# Substitutions in a nanobody against a Fusobacterium PTS subunit IIB

The target was the PTS system mannose/fructose/N-acetylgalactosamine-transporter subunit IIB from Fusobacterium.

Target sequence: MIKFCRIDDKLLHGQIVMAWTRFVGAEHIVVVNDEAAQDQFKKMTLGLAKPAGVGLSVFTVEEAIKKLGAGTKKVIMVVTGNTNDALRLAERISEIKEINYGGIRQKENAQKYGDAVFLDEKDIENSKKILEKGVEINIQQLPTHPIVYLKNLL

Starting nanobody, numbered sequentially along the chain: QVQLQESGGGLVQAGGSLRLSCAASGSTSIINLAGWYRQAPGKEREFVAGITRDGATKYADSVKGRFTISRDNAKNTVYLQMNSLKPEDTAVYYCAVEGYSSDGSLRGLIVLYGYWGQGTQVTVSS

Predicted starting complex, target first:
């Protein structure tokens, strides 16, 4: 079952990924990123960044839709790198009910919505489409931080 | 599982050379990728060089042209030849490998495994 779905533009950031993995009780992390899934050395670096005792898969978005759409009894944490891919997942995987915006770094013409969350016009457009699918969006960098819901800021 | 043992570290003067070795044992048939990472005091561990089973390589920009990664699949050993060493190359060097395993409980999800060595110190004096 998909227990947690997160955007982090660094995909797996050591201390952050350990905190969320422990909080969620995740048995397996599914990283969804087309570039990483097709780059053997980027997959290697991701495999080395994961917490001990937790499994890792690195998929393209289409692979993730096929593999996660079939369901599993394992507690799964899904991580993707941007709002475009998060929208693609939310459109095709009905089990995803909420997406955590954990890390979306500063870029040109982006506005700040959280300590580590900066959204440009395209990110906002994607986020509105995610919300229209009935998928909640929360902003929370770490499990101990306060939760802010993006819908209340738009 | 896979066990990794690094060797070949030590103290060397700037401009010198060292050759690191990483011998793999255990379930080595699962190894697809091998590489070297390094960690200087107070810094995050960073990628240095990697090599595929069929010999394709990648290097961090900071070492390109100076370092050469190679592997001997028959001996399950990965090498890092480090030439033209600089004081900023001072770090603990870690061998790492990535492998695959099928886990039927994940309904065909591919499980990637990463294994680290214990590390070997490289110190480059000026």
């Amino acid at each position: 079952m998909i227990k947690f779905c997160r955007i982090d533009d660094k995909l797996l950031h050591g201390q952050i990924v350990m905190a969320w993995t422990r909080f969620v009780g995740a048995e397996h992390i599914v990283v969804v990123n087309d570039e990483a899934a097709q780059d053997q050395f980027k997959k290697m670096t991701l495999g080395l960044a994961k917490p001990a005792g937790v499994g890792l898969s690195v998929f393209t978005v289409e692979e993730a839709i096929k593999k996660l759409g079939a369901g599993t009894k394992k507690v799964i944490m899904v991580v993707t790198g941007n709002t475009n891919d998060a929208l693609r997942l939310a459109e095709r995987i009905s089990e995803i009910k909420e997406i955590n915006y954990g890390g979306i770094r500063q870029k040109e013409n982006a506005q700040k919505y959280g300590d580590a969350v900066f959204l440009d016009e395209k990110d906002i457009e994607n986020s509105k489409k995610i919300l229209e699918k009935g998928v909640e969006i929360n902003i929370q960098q770490l499990p101990t931080h306060p939760i802010v819901y993006l819908k209340n800021l738009l | 599982q896979v066990q990794l043992q690094e060797s070949g570290g030590g103290l060397v003067q700037a401009g010198g050379s060292l050759r690191l070795s990483c011998a793999a044992s255990g379930s080595t048939s699962i190894i697809n990728l091998a590489g070297w990472y390094r960690q200087a005091p107070g810094k995050e561990r960073e990628f240095v060089a990697g090599i595929t089973r069929d010999g394709a390589t990648k290097y961090a920009d900071s070492v390109k042209g100076r370092f050469t990664i190679s592997r001997d699949n028959a001996k399950n050993t990965v090498y890092l030849q480090m030439n033209s060493l600089k004081p900023e190359d001072t770090a603990v060097y870690y061998c790492a490998v990535e492998g695959y395993s099928s886990d039927g409980s994940l309904r065909g999800l591919i499980v990637l495994y990463g294994y680290w060595g214990q590390g070997t110190q490289v110190t480059v004096s000026s």

All structures and binding effects described here were computed, and none was measured.

## 1. Positions 50 and 106

With aspartate in place of Gly50 in CDR2 and alanine in place of Leu106 in CDR3, predicted affinity fell. Gly50 had grazed the target's Phe41, and Leu106 had rested against its His28 and Lys74. The variant could not be placed reliably on the target. A charge beside an aromatic ring or the loss of leucine's bulk may have been responsible.

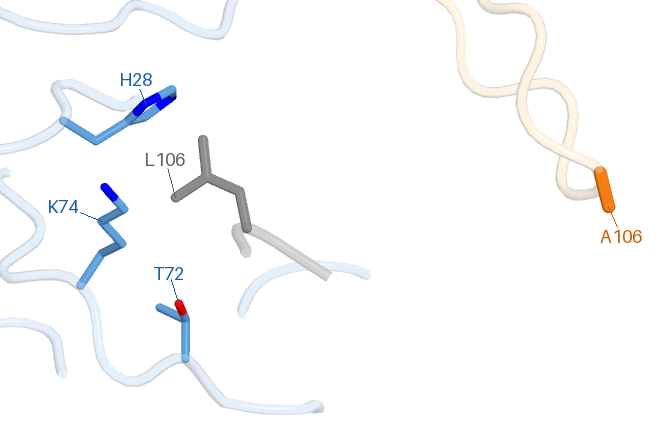
Alanine (orange) in place of Leu106 (gray), with the variant overlaid on the earlier pose near target His28, Thr72 and Lys74 (blue). In every panel, a dashed line is a polar contact in that particular model; the text follows the consensus of the predictions, so the two can differ.

## 2. Position 98

Valine in place of Glu98 in CDR3 raised predicted affinity sharply. Glutamate had lain against Met44 on a target helix, whereas valine also reached Gly47 and Leu48. This greasy surface probably suited a compact hydrocarbon better than a carboxylate. Elsewhere, nanobody Thr52 met target Gln40, Asp103 formed a salt bridge with target Lys74, and Phe47 left target Phe41. This variant became the parent sequence.

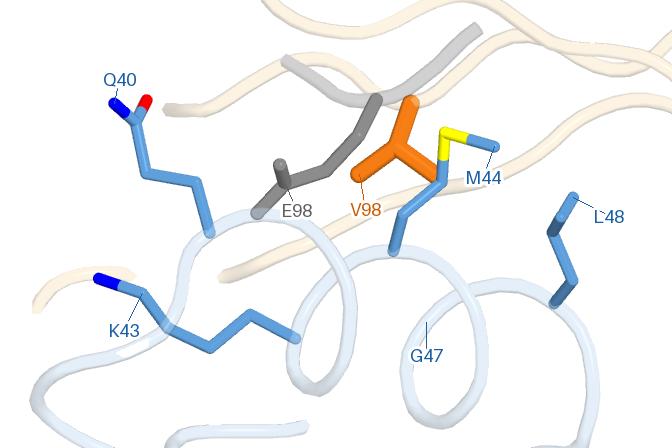
Valine in place of Glu98, beside target Met44, Gly47 and Leu48.

## 3. Position 106

Tyrosine in place of Leu106 was predicted to be neutral. The ring leaned on the target's His28 and Lys74 just as leucine had, suggesting room for either large side chain. The nanobody's Asp103 salt bridge disappeared, and leucine was retained.

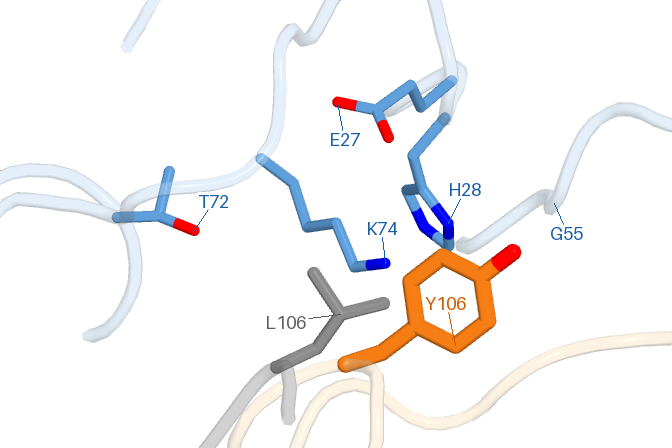
Tyrosine in place of Leu106, near target His28 and Lys74.

## 4. Positions 110 and 113

A variant with histidine in place of Ile110 and tryptophan in place of Tyr113, both in CDR3, ranked level with the parent sequence and was not kept. Position 110 still hydrogen-bonded to target Ser57 through its backbone, which requires no particular side chain. Tryptophan spread over target Lys50, Val54 and Gly55, where tyrosine had only brushed Lys50, while the Asp103 salt bridge was lost.

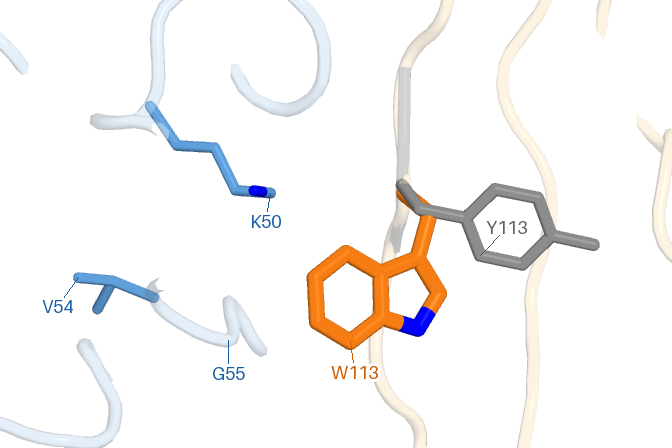
Tryptophan in place of Tyr113, by target Lys50, Val54 and Gly55.

## 5. Position 100

Aspartate in place of Tyr100 in CDR3 left predicted affinity essentially unchanged. Tyrosine had skimmed target Gln40 and Lys43, and aspartate found no lasting partner despite the nearby positive charge. Nanobody Val98 also slipped off target Gly47. Position 100 seemed peripheral, and tyrosine stayed.

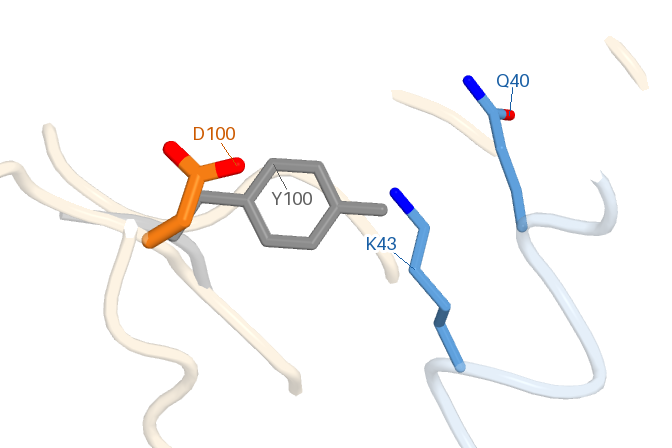
Aspartate in place of Tyr100, near target Gln40 and Lys43.

## 6. Position 103

Proline in place of Asp103 in CDR3 made no appreciable difference to the ranking and was not adopted. It removed the salt bridge to target Lys74 and made no stable contact of its own. The bridge apparently contributed little, as is common when charges pair in competition with water.

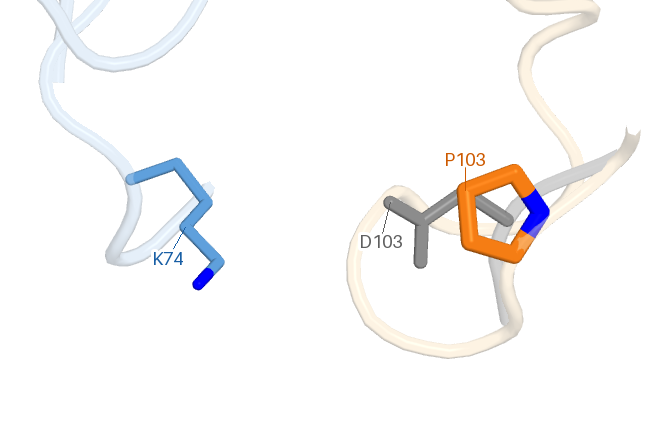
Proline in place of Asp103, near target Lys74.

## 7. Positions 35 and 111

Proline in place of Gly35 in CDR1, together with threonine in place of Val111 in CDR3, was predicted to be deleterious. Proline pressed on target Met44, which glycine had hardly reached, and position 111 shifted from target His28 to Gly55. Nanobody Leu112 traded target Lys43 for Val58, and framework Tyr37 lost its hydrogen bond to target Thr45. Either proline's backbone constraint or threonine's polarity could have unsettled the fit, and both were discarded.

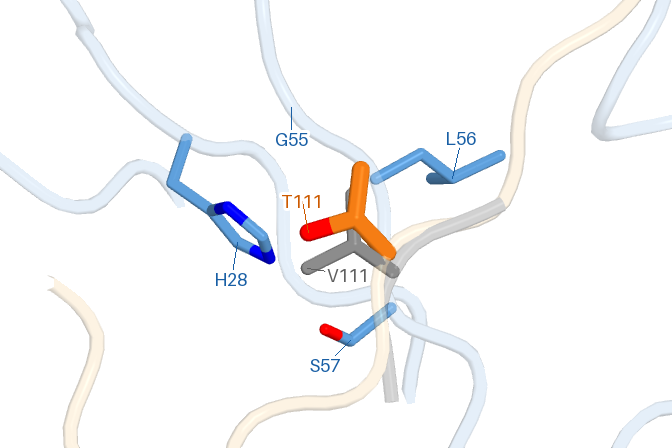
Threonine in place of Val111, near target His28 and Gly55.

## 8. Position 35

With serine in place of Gly35, predicted affinity held steady, so the parent sequence stood. A faint contact with target Met44 gave way to one with Leu48. The nanobody's Tyr37 hydrogen bond and Asp103 salt bridge both vanished, suggesting that losing the Tyr37 bond was not enough to explain step 7.

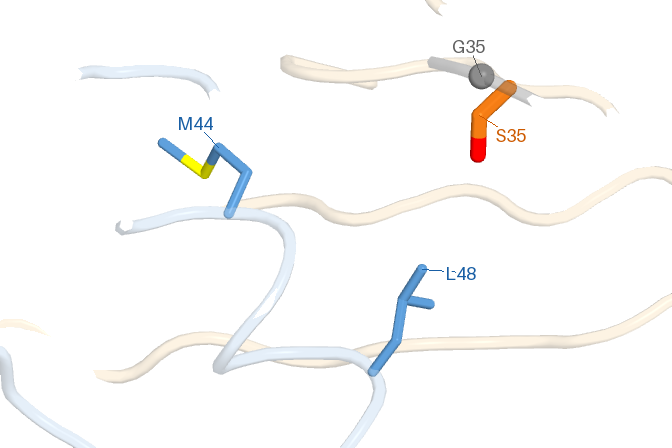
Serine in place of Gly35, near target Met44 and Leu48.

## 9. Positions 105 and 107

Arginine in place of Ser105 and glutamate in place of Arg107, both in CDR3, were jointly predicted to be neutral. Serine had lain lightly by target Thr72 and Lys74, and the original arginine by Lys67 and Gly71. Neither newcomer engaged the target consistently, so moving charges along this lysine-rich edge appeared to offer little. Neither was kept.

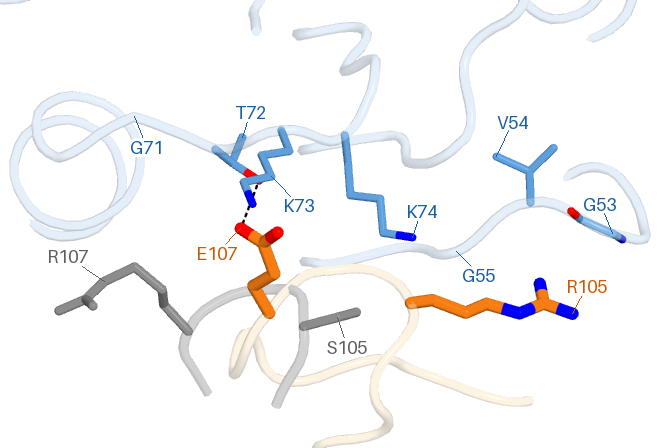
Arginine in place of Ser105 and glutamate in place of Arg107, near target Gly71, Thr72 and Lys74.

## 10. Positions 50 and 106

The variant with glutamate in place of Gly50 and isoleucine in place of Leu106 ranked lower and was dropped. Glutamate lay against target Phe41 and Met44, while isoleucine held target His28 but lost Lys74. Nanobody Leu33 gained target Lys43, and the Tyr37 hydrogen bond broke. As in step 1, an acid beside nonpolar residues was a plausible cause, but position 106 had changed both times too.

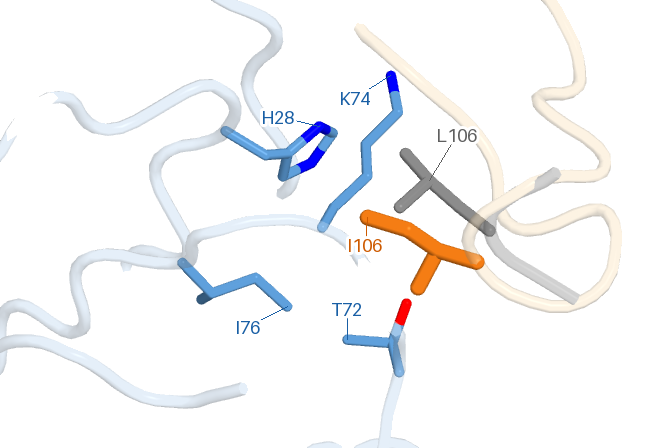
Isoleucine in place of Leu106, near target His28 and Lys74.

## 11. Positions 56 and 98

Predicted affinity was lower with isoleucine in place of Ala56 in CDR2 and phenylalanine in place of Val98. Position 56 remained at the fringe of target Phe41. Phenylalanine kept target Met44 and Gly47 but exchanged Leu48 for Lys43, and the nanobody lost its Thr52 contact with Gln40 and its Asp103 salt bridge. The ring may have been too large for valine's niche, although it was not tested alone. The parent sequence was retained.

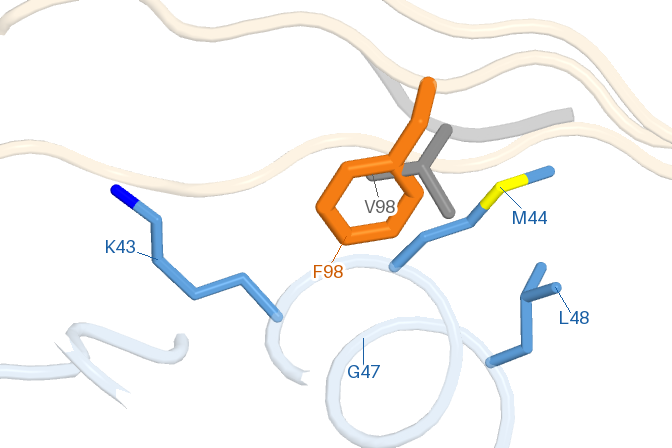
Phenylalanine in place of Val98, by target Lys43, Met44, Gly47 and Leu48.

## 12. Positions 34 and 113

Serine in place of Ala34 in CDR1, paired with tryptophan in place of Tyr113, was predicted to be beneficial. Serine, like alanine, scarcely reached target Met44. Tryptophan lay more fully against target Lys50, whose hydrocarbon stem can support a broad ring, and nanobody Val111 gained target Gly55. Because the same tryptophan had brought no gain with a different partner in step 4, it could not take sole credit. Both substitutions entered the parent sequence.

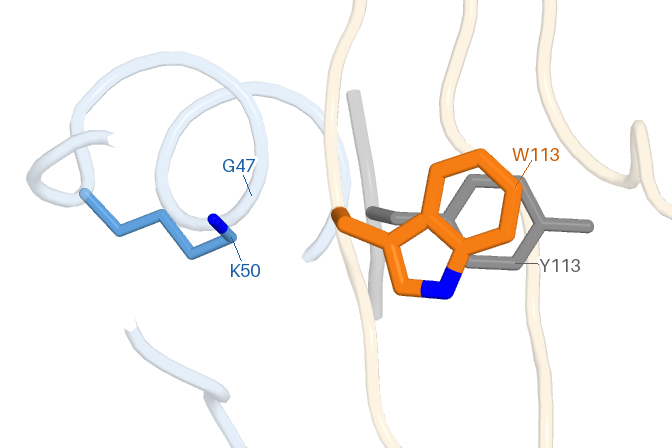
Tryptophan in place of Tyr113, near target Gly47 and Lys50.

## 13. Positions 56 and 57

Phenylalanine in place of Ala56 and histidine in place of Thr57, both in CDR2, left the ranking about the same. Despite their size, the rings came only into glancing contact with target Phe41, as their predecessors had. Nanobody Thr52 lost target Gln40, and the pair was set aside.

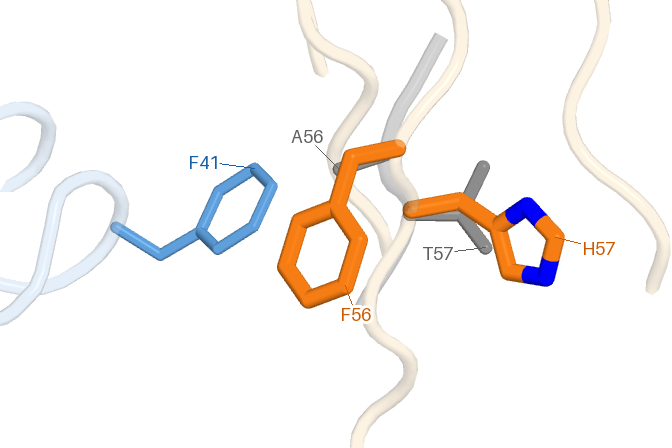
Phenylalanine in place of Ala56 and histidine in place of Thr57, near target Phe41.

## 14. Position 96

Proline in place of Ala96, at the base of CDR3, lowered predicted affinity, so alanine stayed. Both residues sat against target Leu48, but the surroundings shifted. Nanobody Leu33 and Tyr37 gained packing with target Phe41 and Thr45, respectively, while Thr52, Val98 and Val111 lost target Gln40, Gly47 and Gly55. Proline lacks a backbone hydrogen-bond donor and may have distorted the strand leading into the loop.

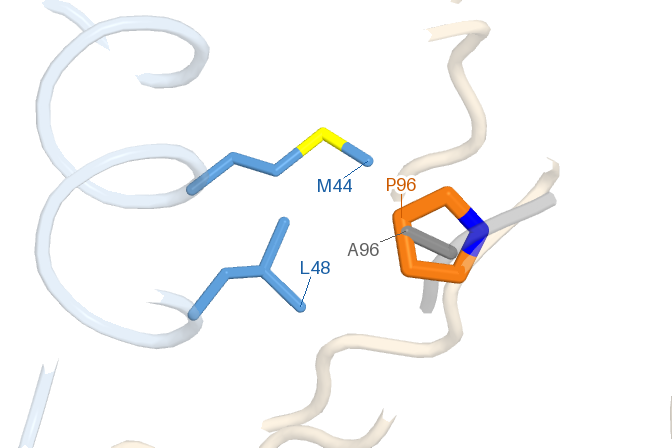
Proline in place of Ala96, beside target Met44 and Leu48.

## 15. Positions 33 and 109

With valine in place of Leu33 in CDR1 and tryptophan in place of Leu109 in CDR3, predicted affinity rose steeply. Leu109 had touched target Phe59 and Lys67. Tryptophan kept these and added His28, Val30, Leu68 and Ile76, apparently filling a largely hydrophobic pocket between the target's strands and a helix. Position 33 held target Met44 and moved from Gln40 to Phe41, a natural partner for valine. Nanobody Tyr37 gained target Met44, while Val111 lost Gly55. The pocket offered the likelier explanation, but neither substitution was isolated. Both joined the parent sequence.

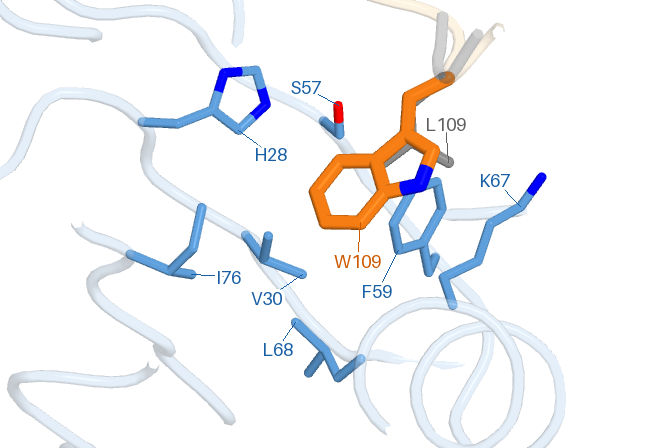
Tryptophan in place of Leu109, among target His28, Val30, Phe59, Lys67, Leu68 and Ile76.

## 16. Position 32

Isoleucine in place of Asn32 in CDR1 was predicted to be neutral and was not retained. A hydrogen bond to target Gln40 gave way to packing against Lys43, which also formed a hydrogen bond with nanobody Tyr100. These changes may have offset one another.

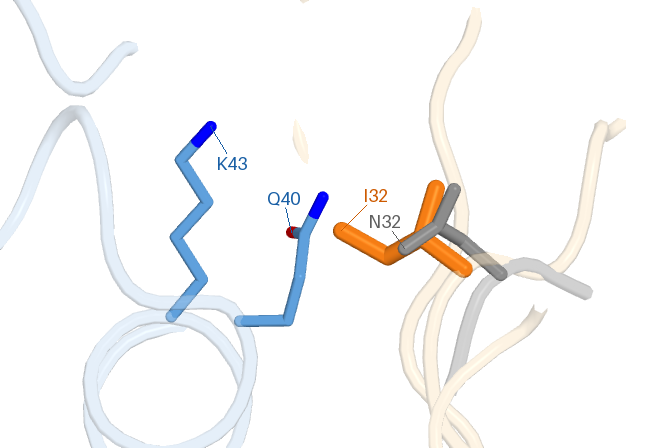
Isoleucine in place of Asn32, near target Gln40 and Lys43.

## 17. Position 56

Predicted affinity hardly moved with serine in place of Ala56. Both residues were only marginally in touch with target Phe41, which probably left the hydroxyl little to do. The parent sequence remained as it was.

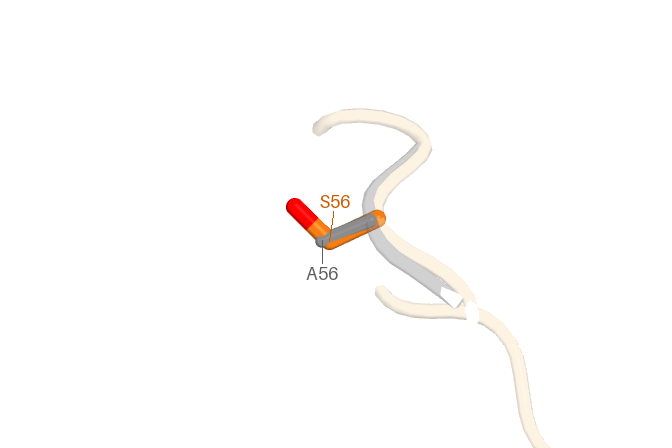
Serine in place of Ala56, with no target residue near enough to be drawn.

## The resulting nanobody

The best design came from step 15 and carried Val33, Ser34, Val98, Trp109 and Trp113. It ranked far higher than the starting nanobody, and its interface was predicted with confidence.

Final sequence: QVQLQESGGGLVQAGGSLRLSCAASGSTSIINVSGWYRQAPGKEREFVAGITRDGATKYADSVKGRFTISRDNAKNTVYLQMNSLKPEDTAVYYCAVVGYSSDGSLRGWIVLWGYWGQGTQVTVSS

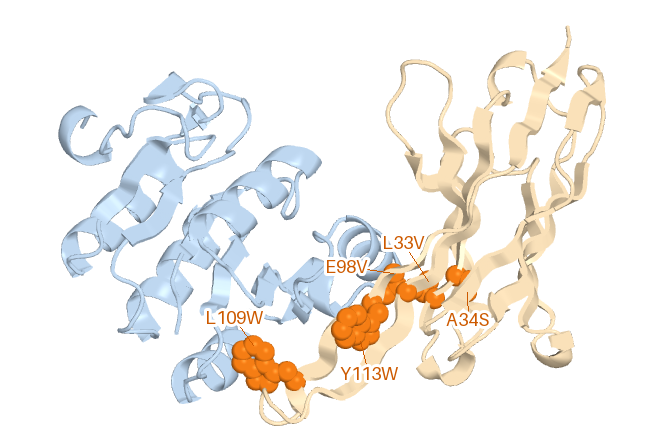
The final complex, with the target pale blue, the nanobody pale orange and the substituted side chains as orange spheres.

## What the predictions favored

The predictions favored nonpolar side chains sized to two target surfaces. Along the helix bearing Phe41, Met44 and Leu48, compact nanobody residues fitted, with Val98 the best supported, alongside Val33 and Ala96. Tyr37, Thr52, Lys58 and Trp116 completed that face. In the pocket around target Val30, Phe59, Leu68 and Ile76, the preferred design placed a large aromatic residue, Trp109. Nearby, nanobody position 106 accepted leucine or tyrosine, and the backbones of 110 and 112 hydrogen-bonded to target Ser57 and Leu56. Ser34 and Trp113 were supported only as a pair, and neither was a firm contact in the final model.

Substitutions at nanobody positions 32, 56, 57, 100, 103, 105 and 107 offered no predicted gain. The clearest things to avoid were glutamate at 98 and proline at 96. Acids at 50, phenylalanine at 98, proline at 35 and threonine at 111 were also suspect, though each was tested only alongside another substitution.